A phenylalanine stands out from one helix of the target, a carrier domain-containing protein, with glutamate and aspartate side chains close around it. It offers an aromatic surface amid negative charge, and the binder that meets it is an antibody Fv.

Target sequence: MDARFTELLTPFLKFLGEQEITPDTSLRELGLDSMQAIELLFAIEDAFGVTLPDDDMNDDTFATAGSLWTVVRAALDARYAADEAQVTAA

Starting binder: VH: QVQLVQSGAEVKKPGASVKVSCKASGYRFTVFAIHWVRQAPGQGLEWMGRIDPYDGDTKYAPRLQDRVTMTRDTSTSTVYMELSSLRSEDTAVYYCARPGTTDFFDGYWGQGTTVTVSS VL: DVVMTQSPLSLPVTLGQPASISCKSSQSLLVRFGRNRLNWFQQRPGQSPRRLIYEASNRASGVPDRFSGSGSGTDFTLKISRVEAEDVGVYYCMQRVTYPRTFGQGTRLEIK

A model of the two together, with the target as the first chain:
């Protein structure tokens, strides 16, 4: 998991304490409620310059840090591919 | 405590270039994009572009894209904005900013750098 | 580019009285989850701008509750319930729907 992602996630996990964020870390159990999940979504989209697919906006995606990272990584890969096409077309 | 500290004022002649620095501290530098916004004397705010410090990815305002270059140095936690082919219309205060996304990530602005372009 | 239009551009207000600033966008700022991608900034004389309101209606940290934002889609309003001397400055709206980011022209608030 990218350190940039775990740093973005940390403020939203009010019960994290000194625990390390791992792919199995439960987001809800560490304090991420549904309002905070929407805030986290926009923070991720702004920071990473991506738009997460609407089909991935569900309880399964926000269950763990790993499940959320999987969706974010896929959006980053798609953004990177789009950026290469733009540079090549110019 | 989050701070964005910019380089000092510059006086330039038309046709020259200027490079303004913005040093970030108090947070992990690579996490947030840094935006540049300028303000001509007595005028409003104009967005110039942004850089992602993680990988150096940039987006520029179309009006400026041929003359602006944004870079970063992760070892010094510093971003740079360079504007070339300066004109008198480029006289402005130049701000770097880490835009806020939510209540957790407050927006922070540098103190501003005055660039004066005069013959 | 999305055009942001503020009114009034100059707003003289008596201390203790309310103030209201309008911001209109050339296209909808409403995105998914009912969020409006519109921020308000305050710039006091001689200072850098600071964020007042994010996502149309949420006060940023440290912003007094006399400031409020409302509106959706293309029409937005910033209100100050009772203007204080420290509120003098220029107020800007900014859209965050697309690049380039664009600001309104600014509204200069002055005590008359």
């Amino acid at each position: 998991m990218d350190a940039r992602f775990t740093e973005l996630l940390t403020p939203f996990l009010k019960f994290l304490g000194e625990q390390e964020i791992t792919p199995d870390t439960s987001l809800r159990e560490l304090g991420l409620d549904s309002m905070q999940a929407i805030e986290l979504l926009f923070a991720i989209e702004d920071a990473f310059g991506v738009t997460l697919p609407d089909d991935d906006m569900n309880d399964d995606t926000f269950a763990t840090a790993g499940s959320l990272w999987t969706v974010v990584r896929a959006a980053l890969d798609a953004r990177y591919a789009a950026d290469e096409a733009q540079v090549t077309a110019a | 405590q989050v701070q964005l500290v910019q380089s000092g004022a510059e006086v330039k002649k038309p046709g020259a270039s200027v490079k303004v620095s913005c040093k970030a501290s108090g947070y992990r530098f690579t996490v947030f994009a840094i935006h540049w916004v300028r303000q001509a004397p007595g005028q409003g705010l104009e967005w110039m572009g942004r850089i992602d410090p993680y990988d150096g990815d940039t987006k520029y305002a179309p009006r400026l894209q041929d003359r602006v270059t944004m870079t970063r140095d992760t070892s010094t936690s510093t971003v740079y904005m360079e504007l070339s082919s300066l004109r008198s219309e480029d006289t402005a205060v130049y701000y770097c900013a880490r835009p806020g996304t939510t209540d957790f990530f407050d927006g922070y602005w540098g103190q501003g750098t005055t660039v004066t372009v005069s013959s | 580019d999305v055009v942001m239009t503020q009114s009034p551009l100059s707003l003289p207000v008596t201390l203790g009285q309310p103030a209201s600033i309008s911001c209109k966008s050339s296209q909808s700022l409403l995105v998914r989850f009912g969020r409006n991608r519109l921020n308000w900034f305050q710039q006091r004389p001689g200072q850098s701008p600071r964020r007042l309101i994010y996502e149309a209606s949420n006060r940023a940290s440290g912003v007094p509750d006399r400031f409020s934002g409302s509106g959706s889609g293309t029409d937005f309003t910033l209100k100050i319930s009772r203007v204080e001397a420290e509120d003098v400055g220029v107020y800007y709206c900014m859209q965050r729907v697309t690049y380039p980011r664009t600001f309104g022209q600014g509204t200069r608030l002055e005590i008359k």

Numbering runs sequentially along each chain and follows no antibody scheme. Binder residues are marked heavy or light; all others belong to the target. The structures and effects described here are model-based predictions, and none has been tested by experiment.

The phenylalanine is Phe42. In the starting complex, light Val31, Phe33, Arg35 and Arg37 surround it, while light-chain arginines pair with the target's Glu39, Glu45, Asp46 and Asp54. The heavy chain's CDR-H3 loop covers a nonpolar patch at Leu8, Pro11 and Phe12, and its CDR-H2 loop presents aspartates to Arg4 and Arg79. Each mutant is made from, and compared with, the best design so far, called the parent sequence.

## Mutant 1: heavy D57Y

According to the prediction, heavy D57Y makes the binder better at holding the target. Heavy Asp57, in CDR-H2, forms a salt bridge with Arg79 but also lies near the negative charge of Asp83. Tyrosine rests against both residues and hydrogen-bonds to Asp83. Removing the repulsion and adding ring contact probably outweighs the loss of that salt bridge and of another between heavy Asp52 and Arg4. The edit joins the parent sequence.

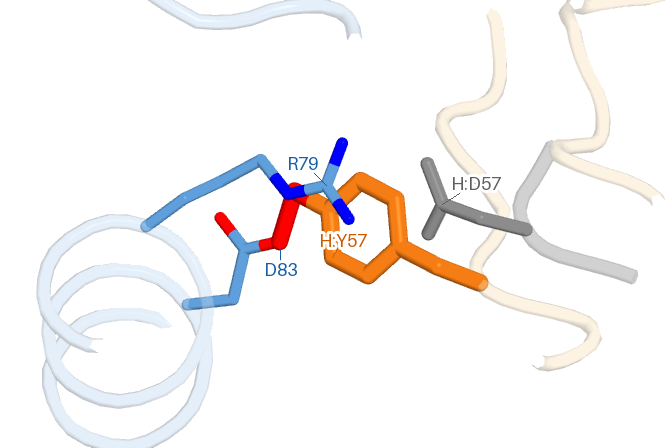
Heavy D57Y, with the old side chain in gray, the new one in orange, and target Arg79 and Asp83 in blue. Dashes in these pictures mark polar contacts in a single prediction; the description keeps to bonds found in a majority of the models.

## Mutant 2: heavy P99N

For the heavy P99N mutant, we expect weaker binding than for the parent sequence. Neither residue at this CDR-H3 position keeps steady contact with the target, yet heavy Val31 loses its packing with Arg4, and heavy Phe105 with Pro11. Proline restricts the backbone, so it may help indirectly by shaping the loop. It stays.

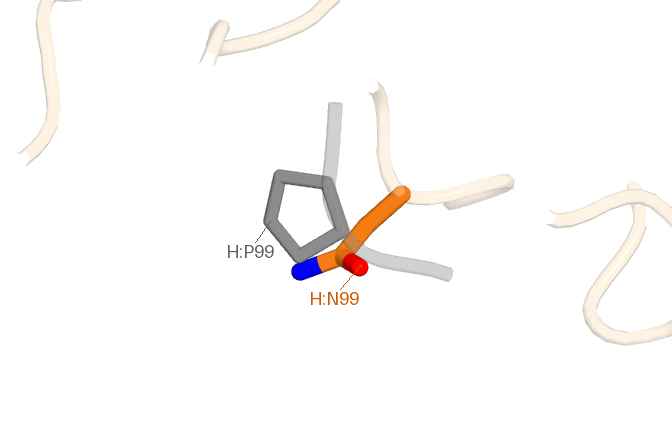
Heavy P99N, with no target residue near enough to draw.

## Mutant 3: heavy Y57E, light R35A

Modelling places heavy Y57E with light R35A far below the parent sequence. No reliable pose emerges, so only the old contacts offer clues. Glutamate removes the ring from Arg79 and Asp83 and may renew the repulsion with Asp83. Alanine cannot reproduce the salt bridge from light Arg35 to Glu39 and offers little surface to Phe42. Either edit could be responsible, and neither is kept.

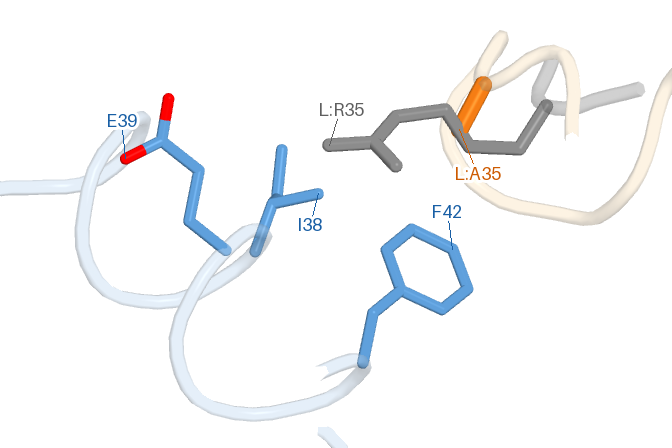
Light R35A with target Ile38, Glu39 and Phe42.

## Mutant 4: heavy Y57E, heavy F105Y

After heavy Y57E and F105Y, the binder is predicted to hold the target far more loosely than the parent sequence does. Its placement is too uncertain to assign new contacts. Heavy Phe105 lies against Leu8, Pro11 and Phe12, where an added hydroxyl might be buried without a partner. The glutamate at heavy 57 could also explain the whole loss. Both edits are dropped.

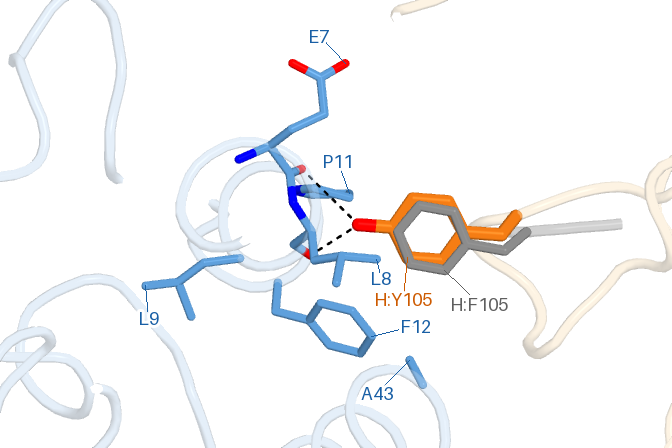
Heavy F105Y with target residues including Leu8, Pro11 and Phe12.

## Mutant 5: heavy Y57R, light R37H

When introduced together, heavy Y57R and light R37H greatly impair predicted binding. The model settles on no dependable pose. Arginine at heavy 57 might suit Asp83, but it would also bring positive charge toward Arg79. Histidine, short and mostly neutral, is probably a poor substitute for light Arg37, which both lines Phe42 and pairs with Asp46. The parent sequence stands.

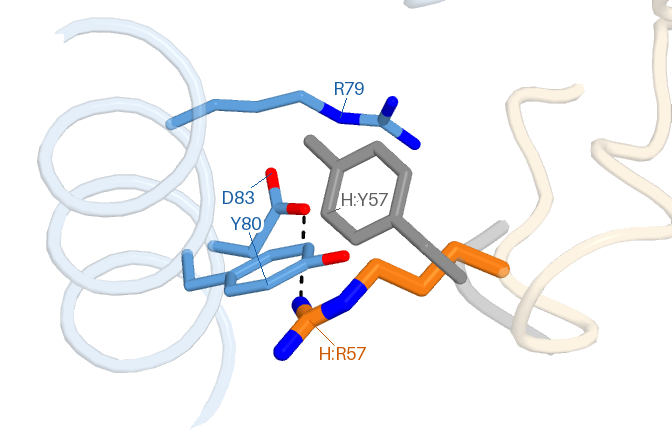
Heavy Y57R with target Arg79, Tyr80 and Asp83.

## Mutant 6: heavy F32I, light R35T

By prediction, heavy F32I with light R35T leaves the binder worse at holding the target. Heavy Phe32, in CDR-H1, touches Leu8 and Ala47, whereas isoleucine finds no lasting contact. Light Thr35 still meets Phe42 but cannot form the salt bridge to Glu39. Packing also disappears between light Phe33 and Phe42, and between heavy Val31 and Arg4. Heavy Asp52 regains its bridge to Arg4, apparently too little compensation, and the pair is discarded.

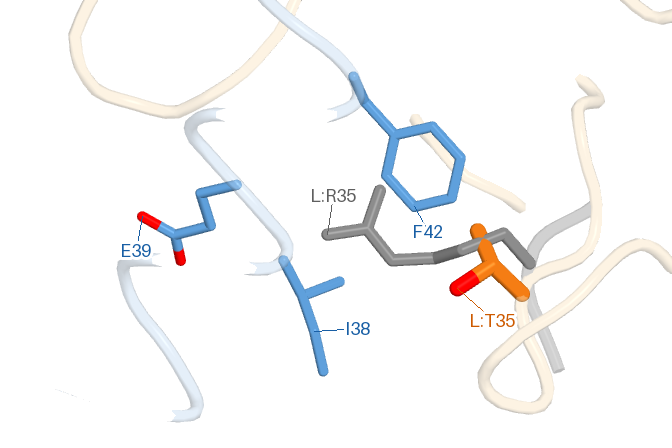
Light R35T with target Ile38, Glu39 and Phe42.

## Mutant 7: heavy V31I, heavy Y54L

With heavy V31I and Y54L, binding is expected to be weaker than that of the parent sequence. Heavy Ile31 meets Arg4 and Glu7 just as valine does, so its extra carbon finds no new partner. Heavy Leu54 keeps tyrosine's contact with Arg4 but loses Asp2. This modest change does not establish which edit carries the cost. Neither is retained.

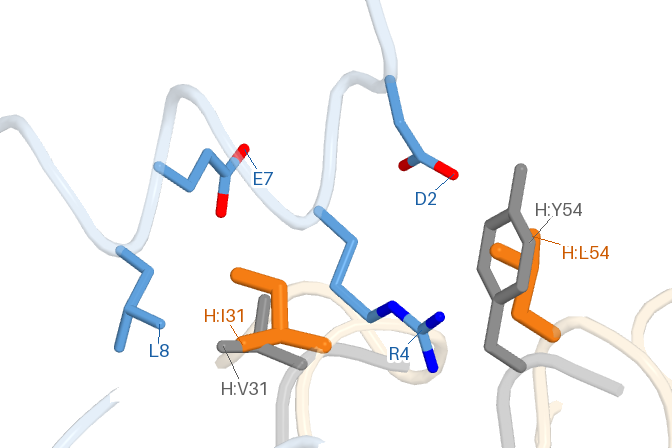
Heavy V31I and Y54L with target Asp2, Arg4, Glu7 and Leu8.

## Mutant 8: heavy R28H, heavy Y57N

The calculation puts heavy R28H with Y57N far below the parent sequence. It yields no trustworthy arrangement of the complex. Histidine may fall short of Glu7, which heavy Arg28 touches from CDR-H1, and asparagine lacks the broad ring that spans Arg79 and Asp83. Every replacement of heavy Tyr57 so far accompanies a large loss, which suggests that the ring matters, although a second edit is always present. Both edits are set aside.

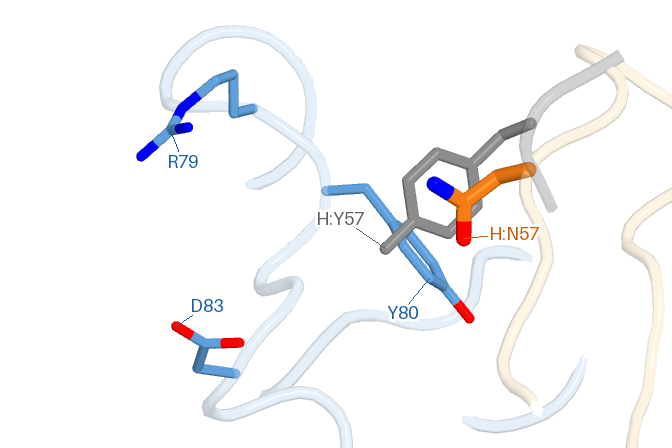
Heavy Y57N with target Arg79, Tyr80 and Asp83.

## Mutant 9: heavy D55A, heavy F104R

After heavy D55A and F104R, the modelled hold on the target is much looser than that of the parent sequence. The new contacts cannot be read with confidence. Alanine removes the charge that pairs heavy Asp55 with Arg79, while arginine puts a charge where heavy Phe104 covers the nonpolar Pro11 and Phe12. Both are plausible penalties, and neither edit goes forward.

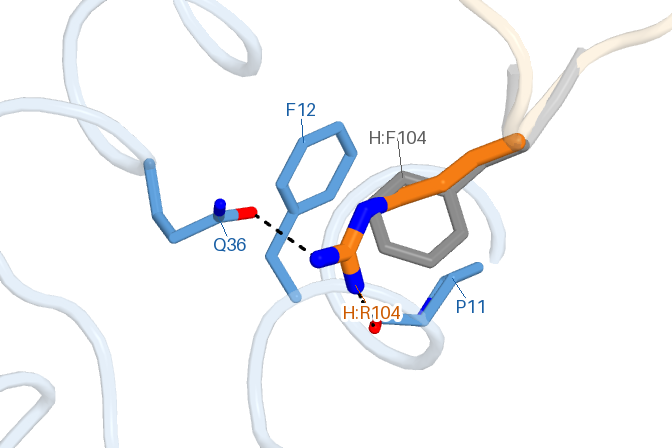
Heavy F104R with target Pro11, Phe12 and Gln36.

## Mutant 10: heavy Y54N

Introduced alone, heavy Y54N has no appreciable effect on predicted binding. Asparagine stays against Arg4 and gives up Asp2. Elsewhere, heavy Asp52 recovers its salt bridge to Arg4 and heavy Thr102 reaches Ala43, while light Phe33 loses Met57. These changes may cancel, and packing against Asp2 appears dispensable here. The parent sequence keeps its tyrosine.

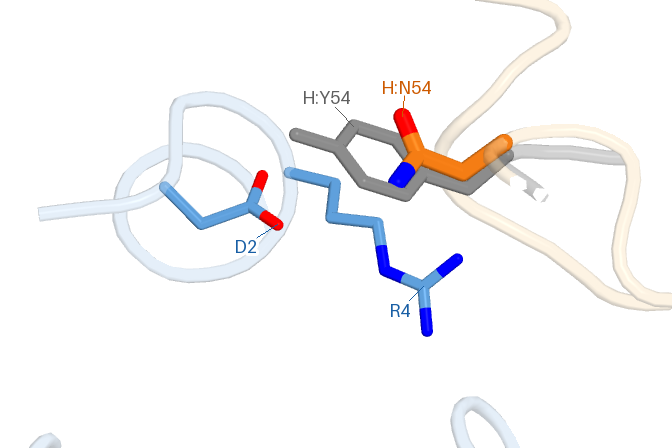
Heavy Y54N with target Asp2 and Arg4.

## Mutant 11: heavy R50H, heavy F104P

According to the prediction, heavy R50H and F104P make the binder far better at holding the target. Heavy Arg50, in CDR-H2, hydrogen-bonds to the Ala47 backbone but sits near the like charge of Arg79; histidine only grazes Gly49. Heavy Pro104 preserves phenylalanine's contacts with Pro11 and Phe12. Meanwhile, heavy Ala33 gains a backbone-to-backbone hydrogen bond with Ala47, heavy Thr101 settles against that same residue, and heavy Asp52 pairs with Arg4.

The smaller histidine may relieve repulsion and let the backbones approach, and proline may stiffen CDR-H3. Their contributions cannot be separated, and both enter the parent sequence.

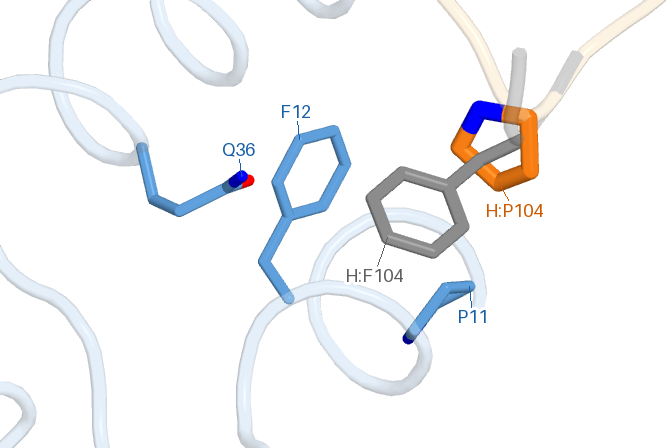
Heavy F104P with target Pro11, Phe12 and Gln36.

## Mutant 12: heavy D52L, heavy Y54F

For heavy D52L with Y54F, we expect far weaker binding than for the new parent sequence. Heavy Asp52 bridges to both Arg4 and Arg79, and leucine exchanges those bonds for contact with Phe48. Heavy Phe54 loses the hydrogen bond to Asp2, lying against Arg4, Leu76 and Tyr80 and bonding to Arg4 through its backbone. The added nonpolar contact apparently cannot repay the lost polar pairings, so the edits are dropped.

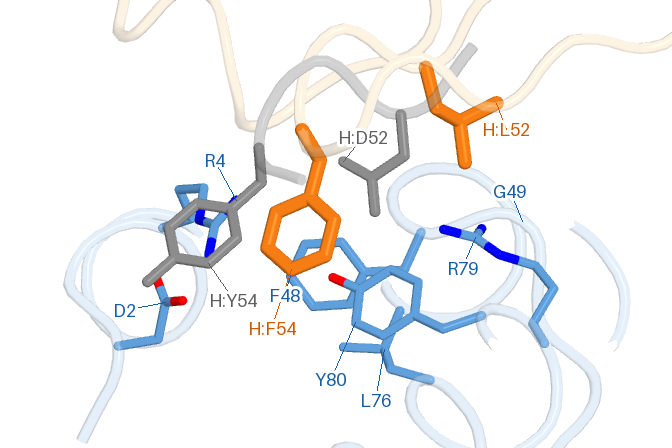
Heavy D52L and Y54F with target residues including Asp2, Arg4, Phe48 and Arg79.

## Mutant 13: heavy R28T, heavy H50R

Modelled against the target, heavy R28T with H50R falls below the parent sequence. Heavy Thr28 replaces a salt bridge to Glu7 with a hydrogen bond. The restored heavy Arg50 bonds to the backbones of Asp46 and Ala47 but again approaches Arg79, and heavy Phe32, Ala33 and Thr101 all lose their contacts with Ala47. This fits the idea that arginine obstructs a close fit, though R28T may share the cost. Neither edit is kept.

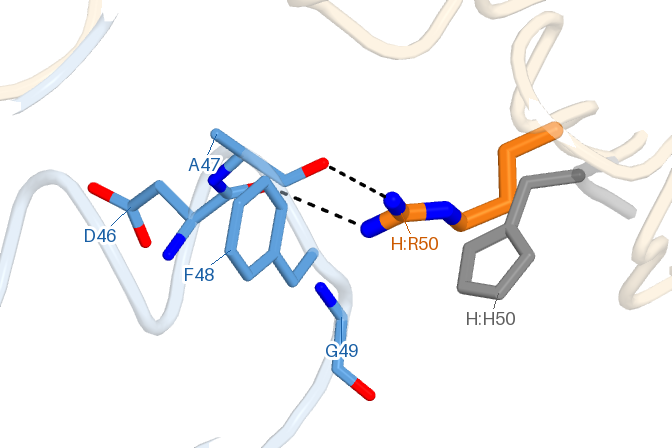
Heavy H50R with target Asp46, Ala47, Phe48 and Gly49.

## Mutant 14: heavy T102N, light Y99F

After heavy T102N and light Y99F, the binder is predicted to hold on about as tightly as the parent sequence. Heavy Thr102 rests on Glu39 and hydrogen-bonds to its backbone, whereas asparagine only brushes Glu39, Phe42 and Asp46. In CDR-L3, light Phe99 makes fuller contact with Gly49 than tyrosine does. A small gain may offset a small loss, or both may matter little. The parent sequence is unchanged.

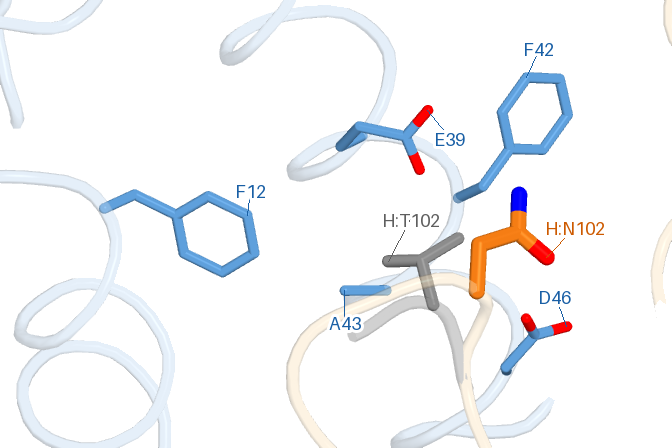
Heavy T102N with target residues including Glu39, Phe42 and Asp46.

## Mutant 15: heavy P99N, light R101Y

In this binder, heavy P99N with light R101Y severely impairs computed binding. Heavy position 99 only skims Asp46 before and after, and light position 101 has no persistent contact in either form. The losses lie elsewhere: heavy Thr101 parts from Ala43 and Asp46, and heavy Val31 from Glu7. An indirect effect on loop shape is plausible, as with P99N alone, but the light edit's share is unknown. Both are discarded.

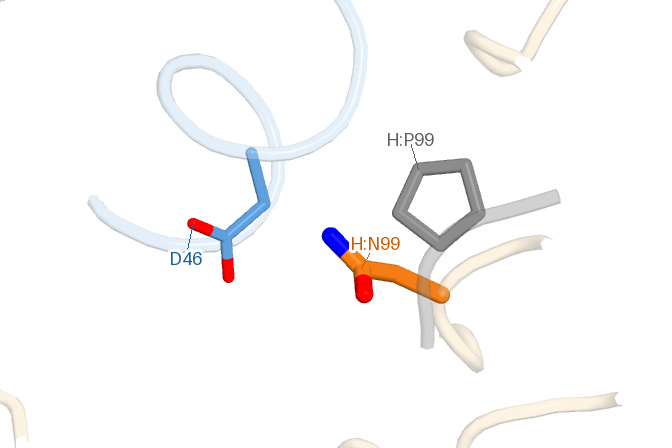
Heavy P99N with target Asp46.

## Mutant 16: heavy D106L

The prediction is that heavy D106L makes the binder worse at holding the target. Neither side chain steadily touches it, but heavy Thr101 loses its packing with Ala43, Asp46 and Ala47. New contacts from heavy Phe32 to Leu8, heavy Pro99 to Asp46 and heavy Thr102 to Pro11 suggest a shifted fit. The aspartate may help position CDR-H3, and it remains.

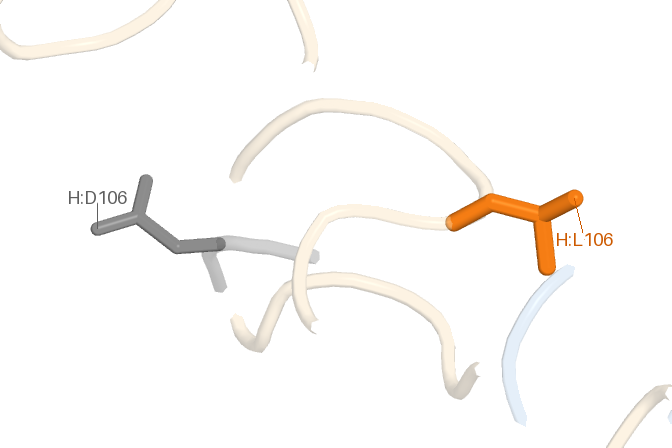
Heavy D106L, with the old binder laid onto the new pose and no target residue near enough to draw.

## Mutant 17: heavy Y54F, heavy P99N

For heavy Y54F with P99N, expected binding is far weaker than that of the parent sequence. Heavy Phe54 still touches Asp2 and Arg4 but has no hydroxyl to bond with Asp2. Heavy Asn99 gains a hydrogen bond to the Asp46 backbone, yet heavy Phe32 and Ala33 lose Ala47, and heavy Thr101 loses Ala43. The new bond seems a poor exchange for the surrounding fit. Neither edit is adopted.

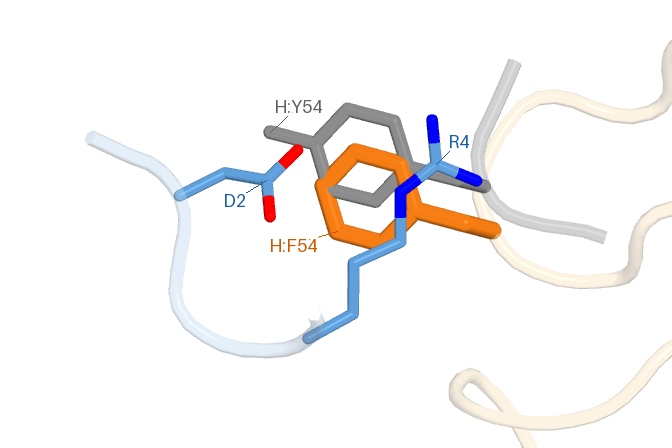
Heavy Y54F with target Asp2 and Arg4.

## Mutant 18: light R32H, light Y99H

The model ranks light R32H with Y99H below the parent sequence. Light Arg32, in CDR-L1, forms salt bridges with Glu45 and Asp54 and a hydrogen bond to the Leu52 backbone. Histidine touches Phe42 and hydrogen-bonds to Asp54 but makes neither bridge. Light His99 loses only a glancing contact with Gly49, so the missing arginine is the likelier cause, though it is not tested alone. The parent sequence stands.

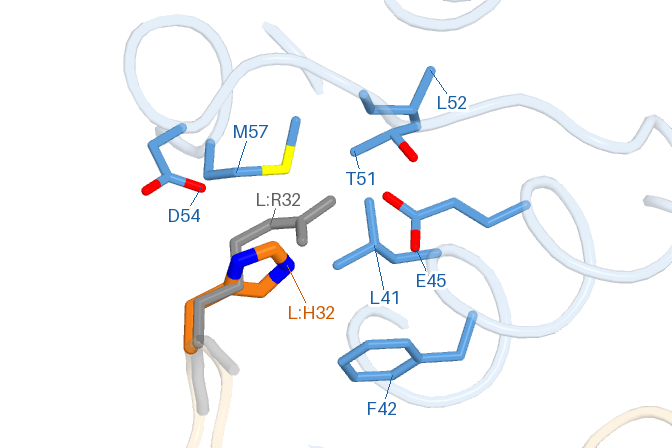
Light R32H with target residues including Phe42, Glu45, Leu52 and Asp54.

## What the target asks of a binder

The best design overall is mutant 11, which carries heavy R50H, D57Y and F104P. Its predicted binding is far better than that of the starting binder, and its interface is modelled with moderate confidence.

Final binder: VH: QVQLVQSGAEVKKPGASVKVSCKASGYRFTVFAIHWVRQAPGQGLEWMGHIDPYDGYTKYAPRLQDRVTMTRDTSTSTVYMELSSLRSEDTAVYYCARPGTTDPFDGYWGQGTTVTVSS VL: DVVMTQSPLSLPVTLGQPASISCKSSQSLLVRFGRNRLNWFQQRPGQSPRRLIYEASNRASGVPDRFSGSGSGTDFTLKISRVEAEDVGVYYCMQRVTYPRTFGQGTRLEIK

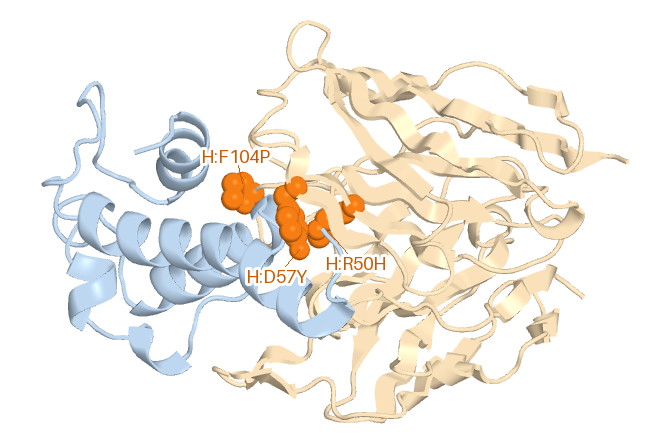
The whole final complex, with the target in pale blue, the binder in pale orange, and side chains that differ from the start as orange spheres.

Around Phe42, the predictions favor nonpolar contact from light Val31 and Phe33, together with long, positive side chains for the neighboring acids. Light Arg32 serves Glu45 and Asp54, light Arg35 serves Glu39, and light Arg37 and Arg96 serve Asp46. On the other side of the interface, they favor heavy Asp52 and Asp55 facing the target's arginines, heavy Arg28 beside Glu7, and a neutral tyrosine at heavy 57, where the opposite charges of Arg79 and Asp83 adjoin. Heavy 54 appears more tolerant, accepting asparagine in an earlier parent sequence.

Between these regions, close fit seems to count most. The favored combination has histidine at heavy 50, heavy Phe32, Ala33 and Thr101 gathered at Ala47, and nonpolar heavy Pro104 and Phe105 over the patch formed by Leu8, Pro11 and Phe12. Heavy Pro99 and Asp106 are worth preserving despite having little or no direct contact. The predictions argue against placing like charges together, bringing polar groups onto that nonpolar patch, trading salt bridges for hydrophobic contact, and disturbing the residues that appear to hold CDR-H3 in shape.